# Reshaping a minibinder against erythromycin 3''-O-methyltransferase

A loop phenylalanine, with an arginine for a neighbour, marks this site on erythromycin 3''-O-methyltransferase. The surrounding target surface is rich in leucines and further arginines.

Target sequence: MNLVHRLCCDSDRWAKEVKGQVLPWVLADVDLGDNALEIGPGYGAFLRVLVDKTPKLTAVEIDPAMARRLQERYGEQARIINSDGTDTGLPAEEFSSVVSFTMLHHVPTTELQDELFAEAYRVLRPGGVFAGSDGIPSLLFSILHFRDTCNPIPPADLPDRLRAAGFHDVEVEVQAGRQRWRAQKPKA

The binder has 64 residues and faces the target with two helices.

Starting sequence: SFEEFLRAGMKYKQLVAQLEKESDELIKKYGEDSKEVKANEEYYKPLFRIDIDELVRANDELNN

Every structure and binding outcome described here is computed, not measured. Each mutant is compared with the parent sequence, meaning the best design up to that point.

## E20I/N59D

What does E20I/N59D do? It lowers predicted affinity and is set aside. In helix 1, the binder's Glu20 forms a salt bridge with target Arg147, which isoleucine can only rest against. Position 59, in helix 2, still touches target Leu140, so the lost charge pair is the likelier cause.

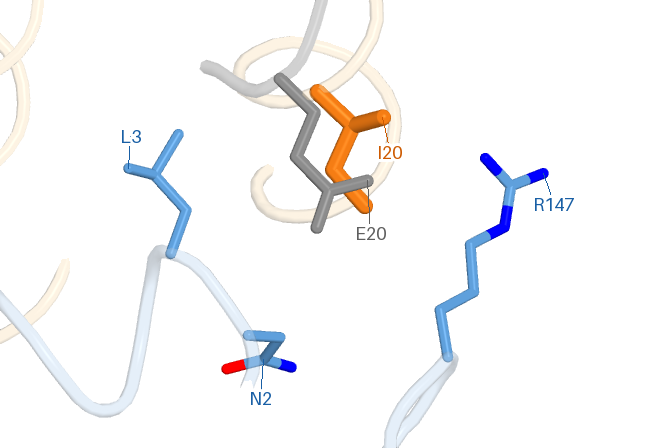
E20I near target Asn2, Leu3 and Arg147, with the old side chain gray, the new one orange and target residues blue. These views use one predicted model apiece and draw its polar contacts as dashes; a bond that most other predictions lack is treated as absent in the text.

## K13R/K45F

How does K13R/K45F fare? It is a poorer predicted binder and is dropped. The binder's Lys13, in helix 1, lies against target Ile143 and Phe146, whereas arginine reaches only Phe146. In helix 2, Phe45 meets target Leu7 as lysine does, but binder Arg49 loses contact with target Arg13. Either replacement could be responsible.

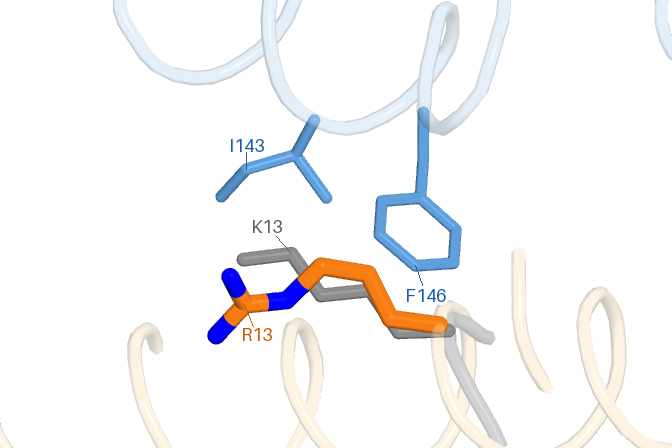
K13R beside target Ile143 and Phe146.

## S23G/K45R

What follows from S23G/K45R? The pair is predicted to strengthen binding, and both replacements enter the parent sequence. Binder Arg45 keeps the contact with target Leu7 and adds a hydrogen bond to its backbone. Position 23, in helix 1, only grazes target Leu3 before and after.

Elsewhere some contacts disappear and others form, including binder Leu19 with target Val4 and binder Ile27 with target Leu3. The hydrogen bond is a plausible source of the gain, although neither replacement is tested alone.

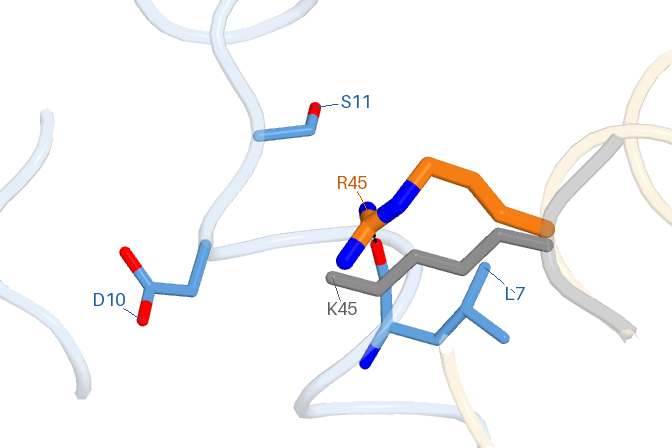
K45R with target Leu7, Asp10 and Ser11.

## L55R/N59Q

How does helix 2 take L55R/N59Q? Predicted affinity is far lower, so the parent sequence stays. The binder's Leu55 nestles among target Leu140, Ile143 and Leu144, with binder Asn59 also against Leu140, but the mutant cannot be placed reliably. Putting a charge into this hydrophobic patch is probably costly, though glutamine may contribute.

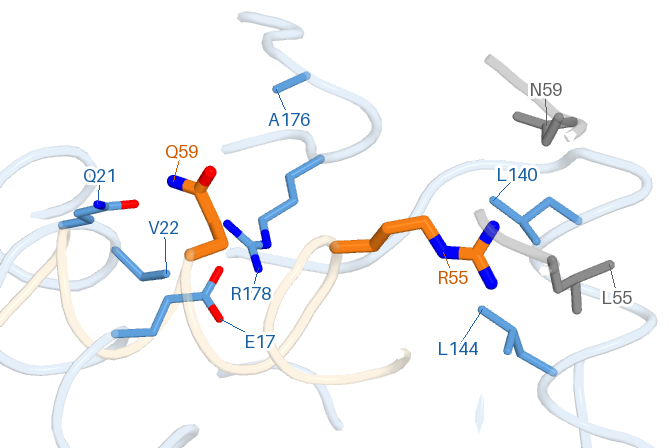
L55R/N59Q laid onto the parent sequence's pose, with target residues including Leu140 and Leu144.

## N59D

What about N59D alone? Predicted affinity is essentially unchanged, and asparagine is retained. Amide and acid both touch target Leu140. This tolerance points to E20I as the damaging half of E20I/N59D.

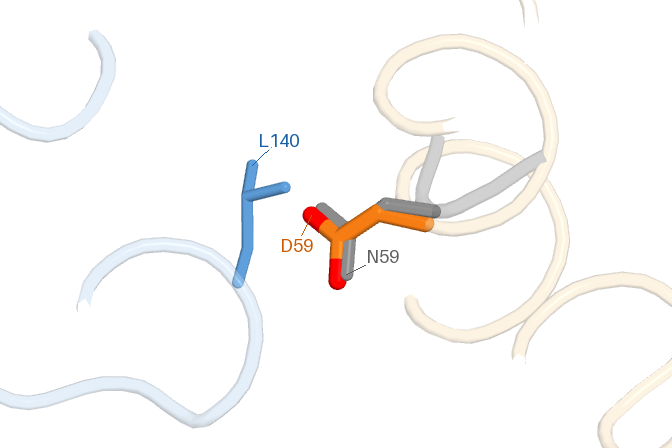
N59D next to target Leu140.

## F5E/K13L

What happens with F5E/K13L in helix 1? The mutant is much less likely to bind, by the model, and is discarded. In the parent sequence, Phe5 covers target Leu139 and Ile143, and Lys13 meets target Ile143 and Phe146. No dependable complex emerges after the change. Glutamate seems ill suited to such nonpolar partners, but its effect is not separated from that of K13L.

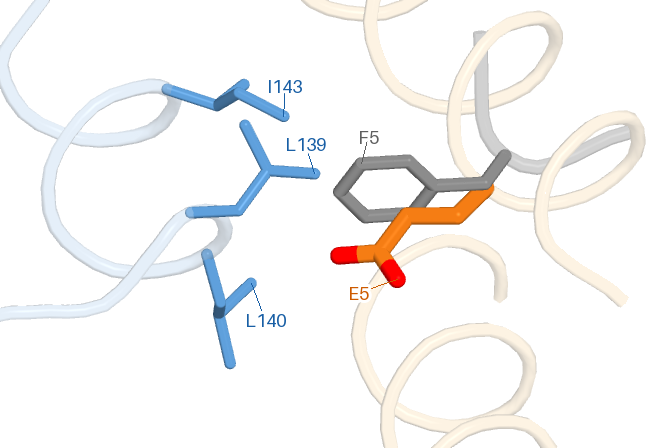
F5E with target Leu139, Leu140 and Ile143.

## V16T/L55I

V16T/L55I roughly preserves side-chain size, so how does it compare? It is expected to hurt badly and is not kept. Binder Val16, in helix 1, sits against target Val4 and Phe146, and binder Leu55 against the patch around target Leu144. The mutant's position on the target is uncertain. Threonine adds a hydroxyl among nonpolar groups and isoleucine branches closer to the backbone, and either might spoil the fit.

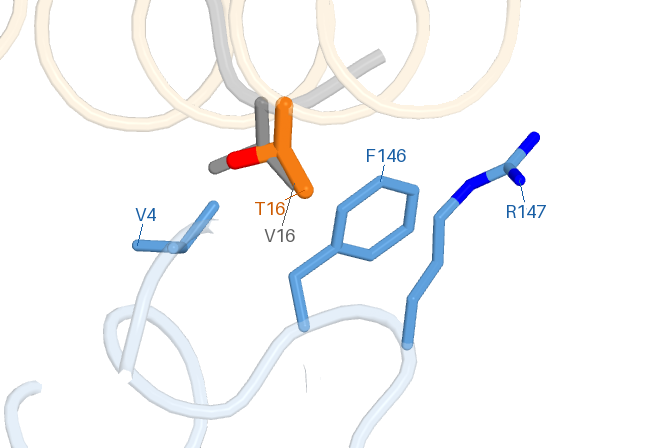
V16T with target Val4, Phe146 and Arg147.

## K13F

What does an aromatic ring bring in K13F? It is predicted to weaken binding, so lysine stays. Both side chains contact target Ile143 and Phe146, which leaves the loss unexplained.

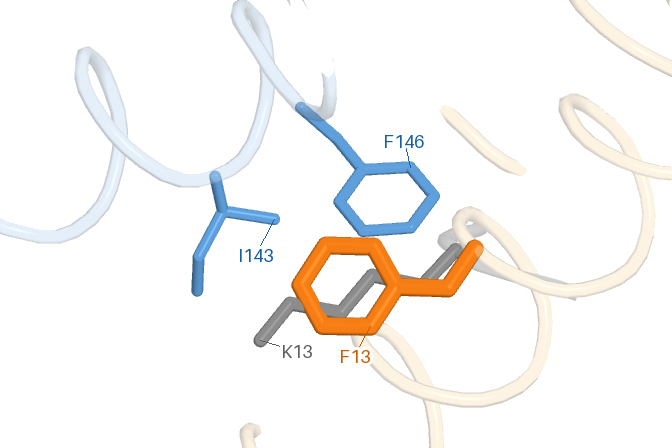
K13F beside target Ile143 and Phe146.

## L19F

And what does a ring bring further along helix 1, in L19F? This mutant is a better predicted binder and becomes the parent sequence. Leucine touches target Leu3 and Val4, while phenylalanine keeps both and extends to target Leu7. Broader hydrophobic coverage probably explains the gain, even though binder Glu20 rests less closely against target Arg147.

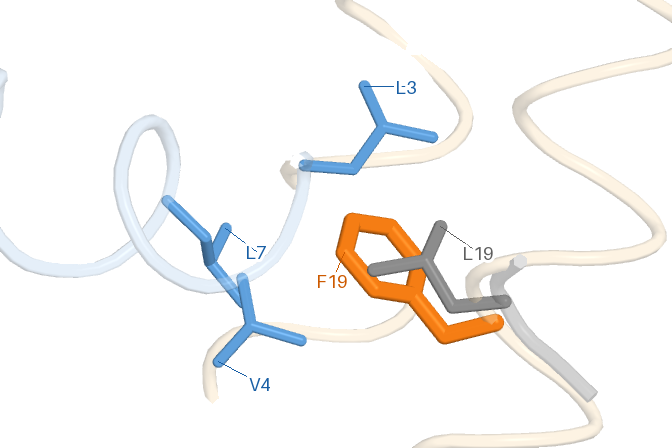
L19F with target Leu3, Val4 and Leu7.

## D24N

Does removing a charge with D24N matter? Predicted binding holds about level, and the replacement is not adopted. Either side chain at this helix 1 position merely brushes target Leu3, so the negative charge appears to contribute little.

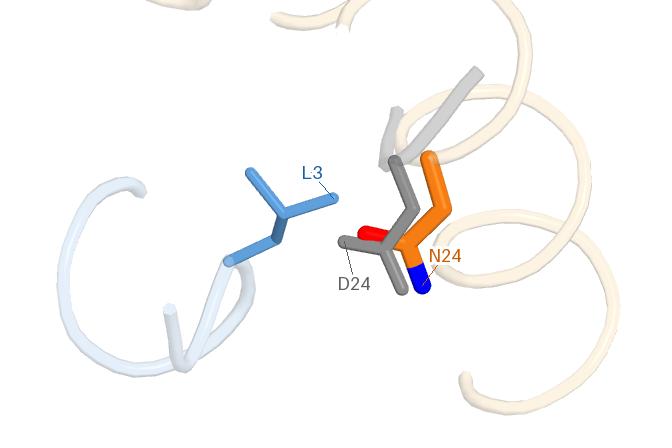
D24N near target Leu3.

## F5W/Y12L

What comes of changing two helix 1 aromatics with F5W/Y12L? The result is a far poorer predicted binder, and both original residues stay. Binder Phe5 lies across target Leu139, Leu140 and Ile143. Binder Tyr12 contacts target Ile143 and Leu144 and hydrogen-bonds to the latter's backbone. The mutant has no trustworthy docking arrangement. A leucine side chain cannot make that bond, and tryptophan may be too bulky, so either could be at fault.

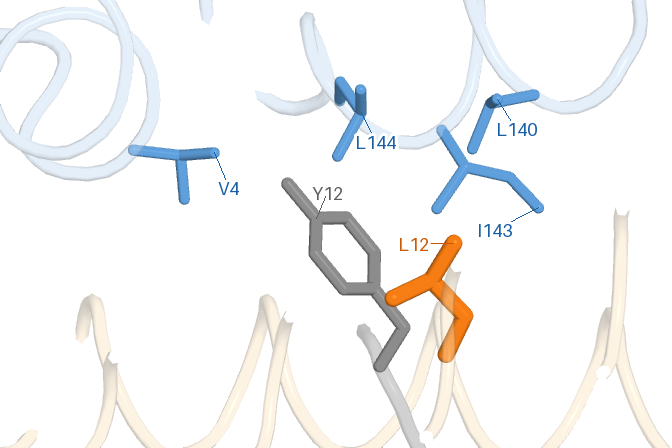
Y12L with target Val4, Leu140, Ile143 and Leu144.

## D24R

What if D24R reverses the charge at binder position 24? Predicted affinity is lower, so aspartate remains. Arginine makes fuller contact with target Leu3, but binder Glu20 trades its salt bridge with target Arg147 for contacts with target Asn2 and Leu3. The binder's loop also loses contacts, including a salt bridge from its Asp33 to target Arg6. Since asparagine is tolerated here, this rearrangement seems a likelier cause than the missing acid.

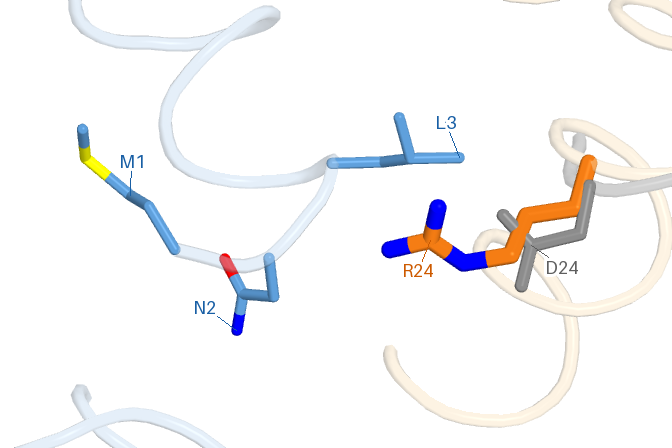
D24R with target Met1, Asn2 and Leu3.

## A17I/R49F

How does A17I/R49F turn out? Predicted affinity is higher, and both replacements are carried forward. In helix 1, Ala17 hardly reaches target Arg147, whereas isoleucine leans on target Phe146. In helix 2, Arg49 holds a positive charge near target Arg13. Phenylalanine instead lies against target Ser11 and Arg13, and binder Asp53 regains a salt bridge to that arginine. Added packing and relief of repulsion may both contribute.

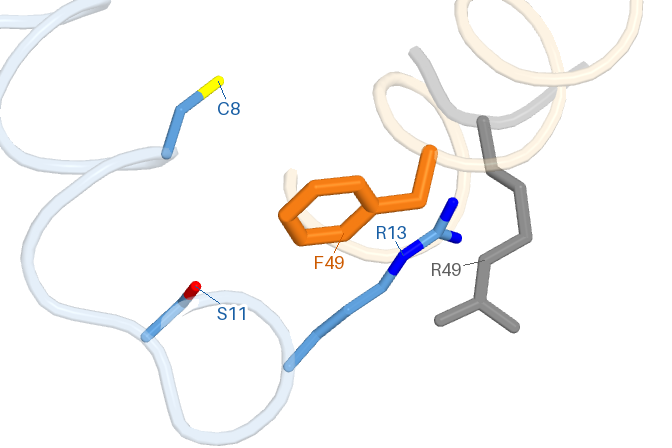
R49F with target Cys8, Ser11 and Arg13.

## Q18E

Does adding an acid through Q18E shift the prediction? The mutant is about as likely to bind, by the model, and the parent sequence stands. Neither residue at this helix 1 position makes a lasting contact with the target.

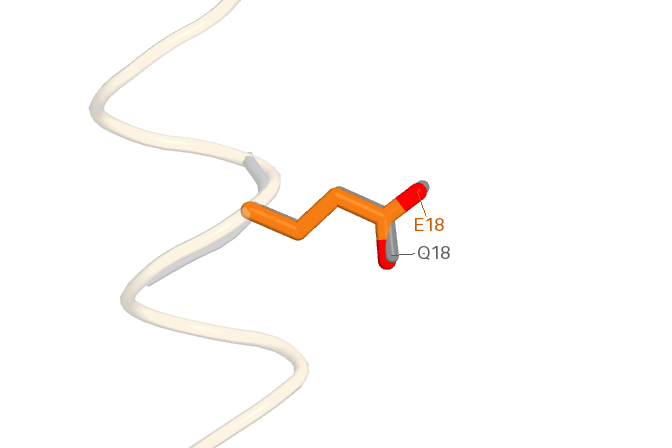
Q18E, with no target residue close enough to draw.

## K28A

What is the effect of trimming a helix 1 lysine with K28A? Predicted affinity stays much the same, and lysine is kept. Neither side chain consistently reaches the target, so there is presumably little to lose.

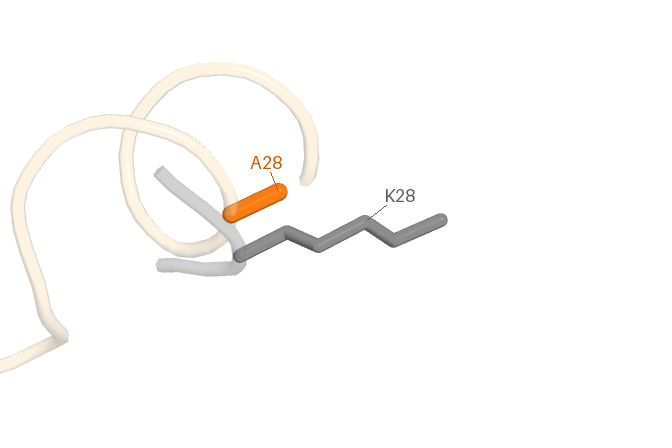
K28A, with no target residue within drawing range.

## Y44F/F48M

Where does Y44F/F48M, in helix 2, leave the design? It is predicted to weaken binding sharply and is rejected. Binder Tyr44 only skims target Leu7, while binder Phe48 presses against target Val4 and Leu7. The mutant has no well-defined placement. Exchanging a flat ring for flexible methionine is the stronger suspect, though this pair cannot settle the matter.

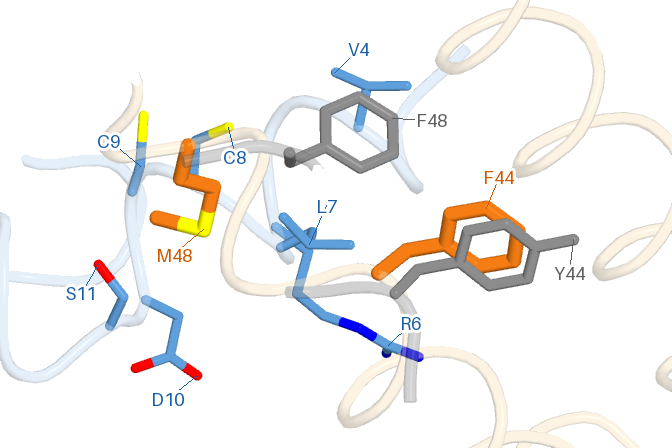
Y44F/F48M laid onto the parent sequence's pose, with target residues including Val4, Leu7 and Cys8.

## R57A/N59D

How does R57A/N59D compare? It is expected neither to help nor to hurt, and the parent sequence is unchanged. Position 57, in helix 2, has no steady target partner as arginine or alanine, and position 59 again keeps its contact with target Leu140.

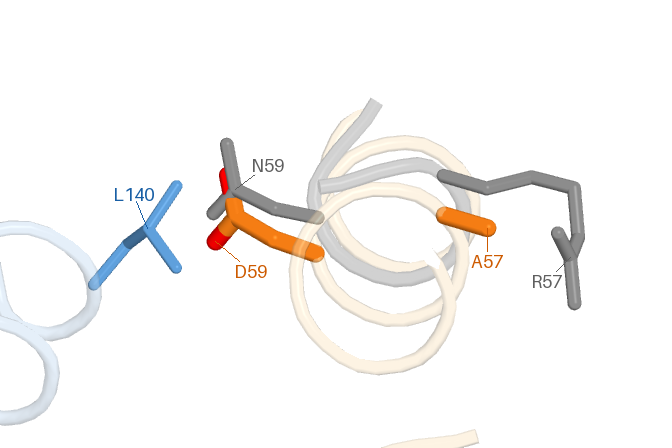
R57A/N59D with target Leu140.

## F48M/R57A

What happens when earlier replacements are recombined as F48M/R57A? The mutant is a far poorer predicted binder and is dropped. The fit of binder Phe48 against target Val4 and Leu7 gives way to an unreliable complex. Because R57A is tolerated alongside N59D, and both mutants carrying F48M fare badly, losing the ring is very probably the cause.

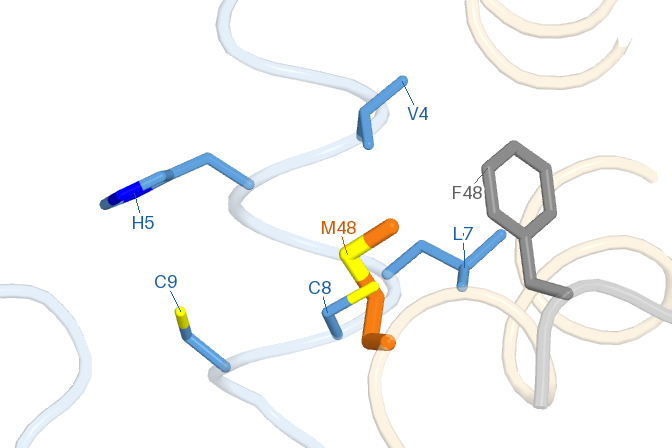
F48M laid onto the parent sequence's pose, with target residues including Val4, Leu7 and Cys8.

## What this target wants

The best design carries A17I/L19F/S23G/K45R/R49F. It is a far better predicted binder than the starting design, with a confidently modelled interface.

Final sequence: SFEEFLRAGMKYKQLVIQFEKEGDELIKKYGEDSKEVKANEEYYRPLFFIDIDELVRANDELNN

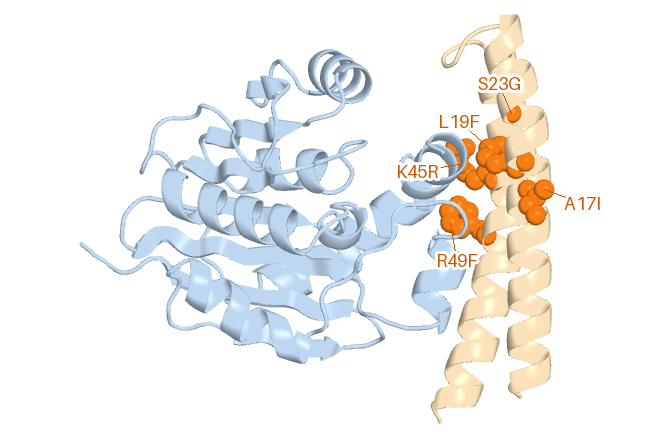
The final complex, with the target pale blue, the binder pale orange and side chains that differ from the start as orange spheres.

The predictions favor well-fitted nonpolar side chains over two target patches. Binder Phe5, Tyr12 and Leu55 cover the stretch from target Leu139 to Leu144, with tyrosine adding a backbone hydrogen bond. Binder Phe19 and Phe48 cover the patch of target Leu3, Val4 and Leu7, where rings do better than the alternatives tried. Binder Lys13, Val16 and Ile17 meet target Phe146, and lysine is preferred to phenylalanine at position 13.

Around these patches, the favored design pairs acids with arginines: binder Glu20 with target Arg147, binder Asp33 and Glu41 with target Arg6, and binder Asp53 with target Arg13. It also has Arg45 bonding to the target backbone and an uncharged ring at position 49. Binder positions 18, 28, 57 and 59 show some tolerance for change.

The predictions argue against placing charged or polar groups on the hydrophobic patches, disrupting the salt bridges, or putting arginine at binder position 24. Even conservative replacements among the core hydrophobic residues can sharply lower predicted affinity.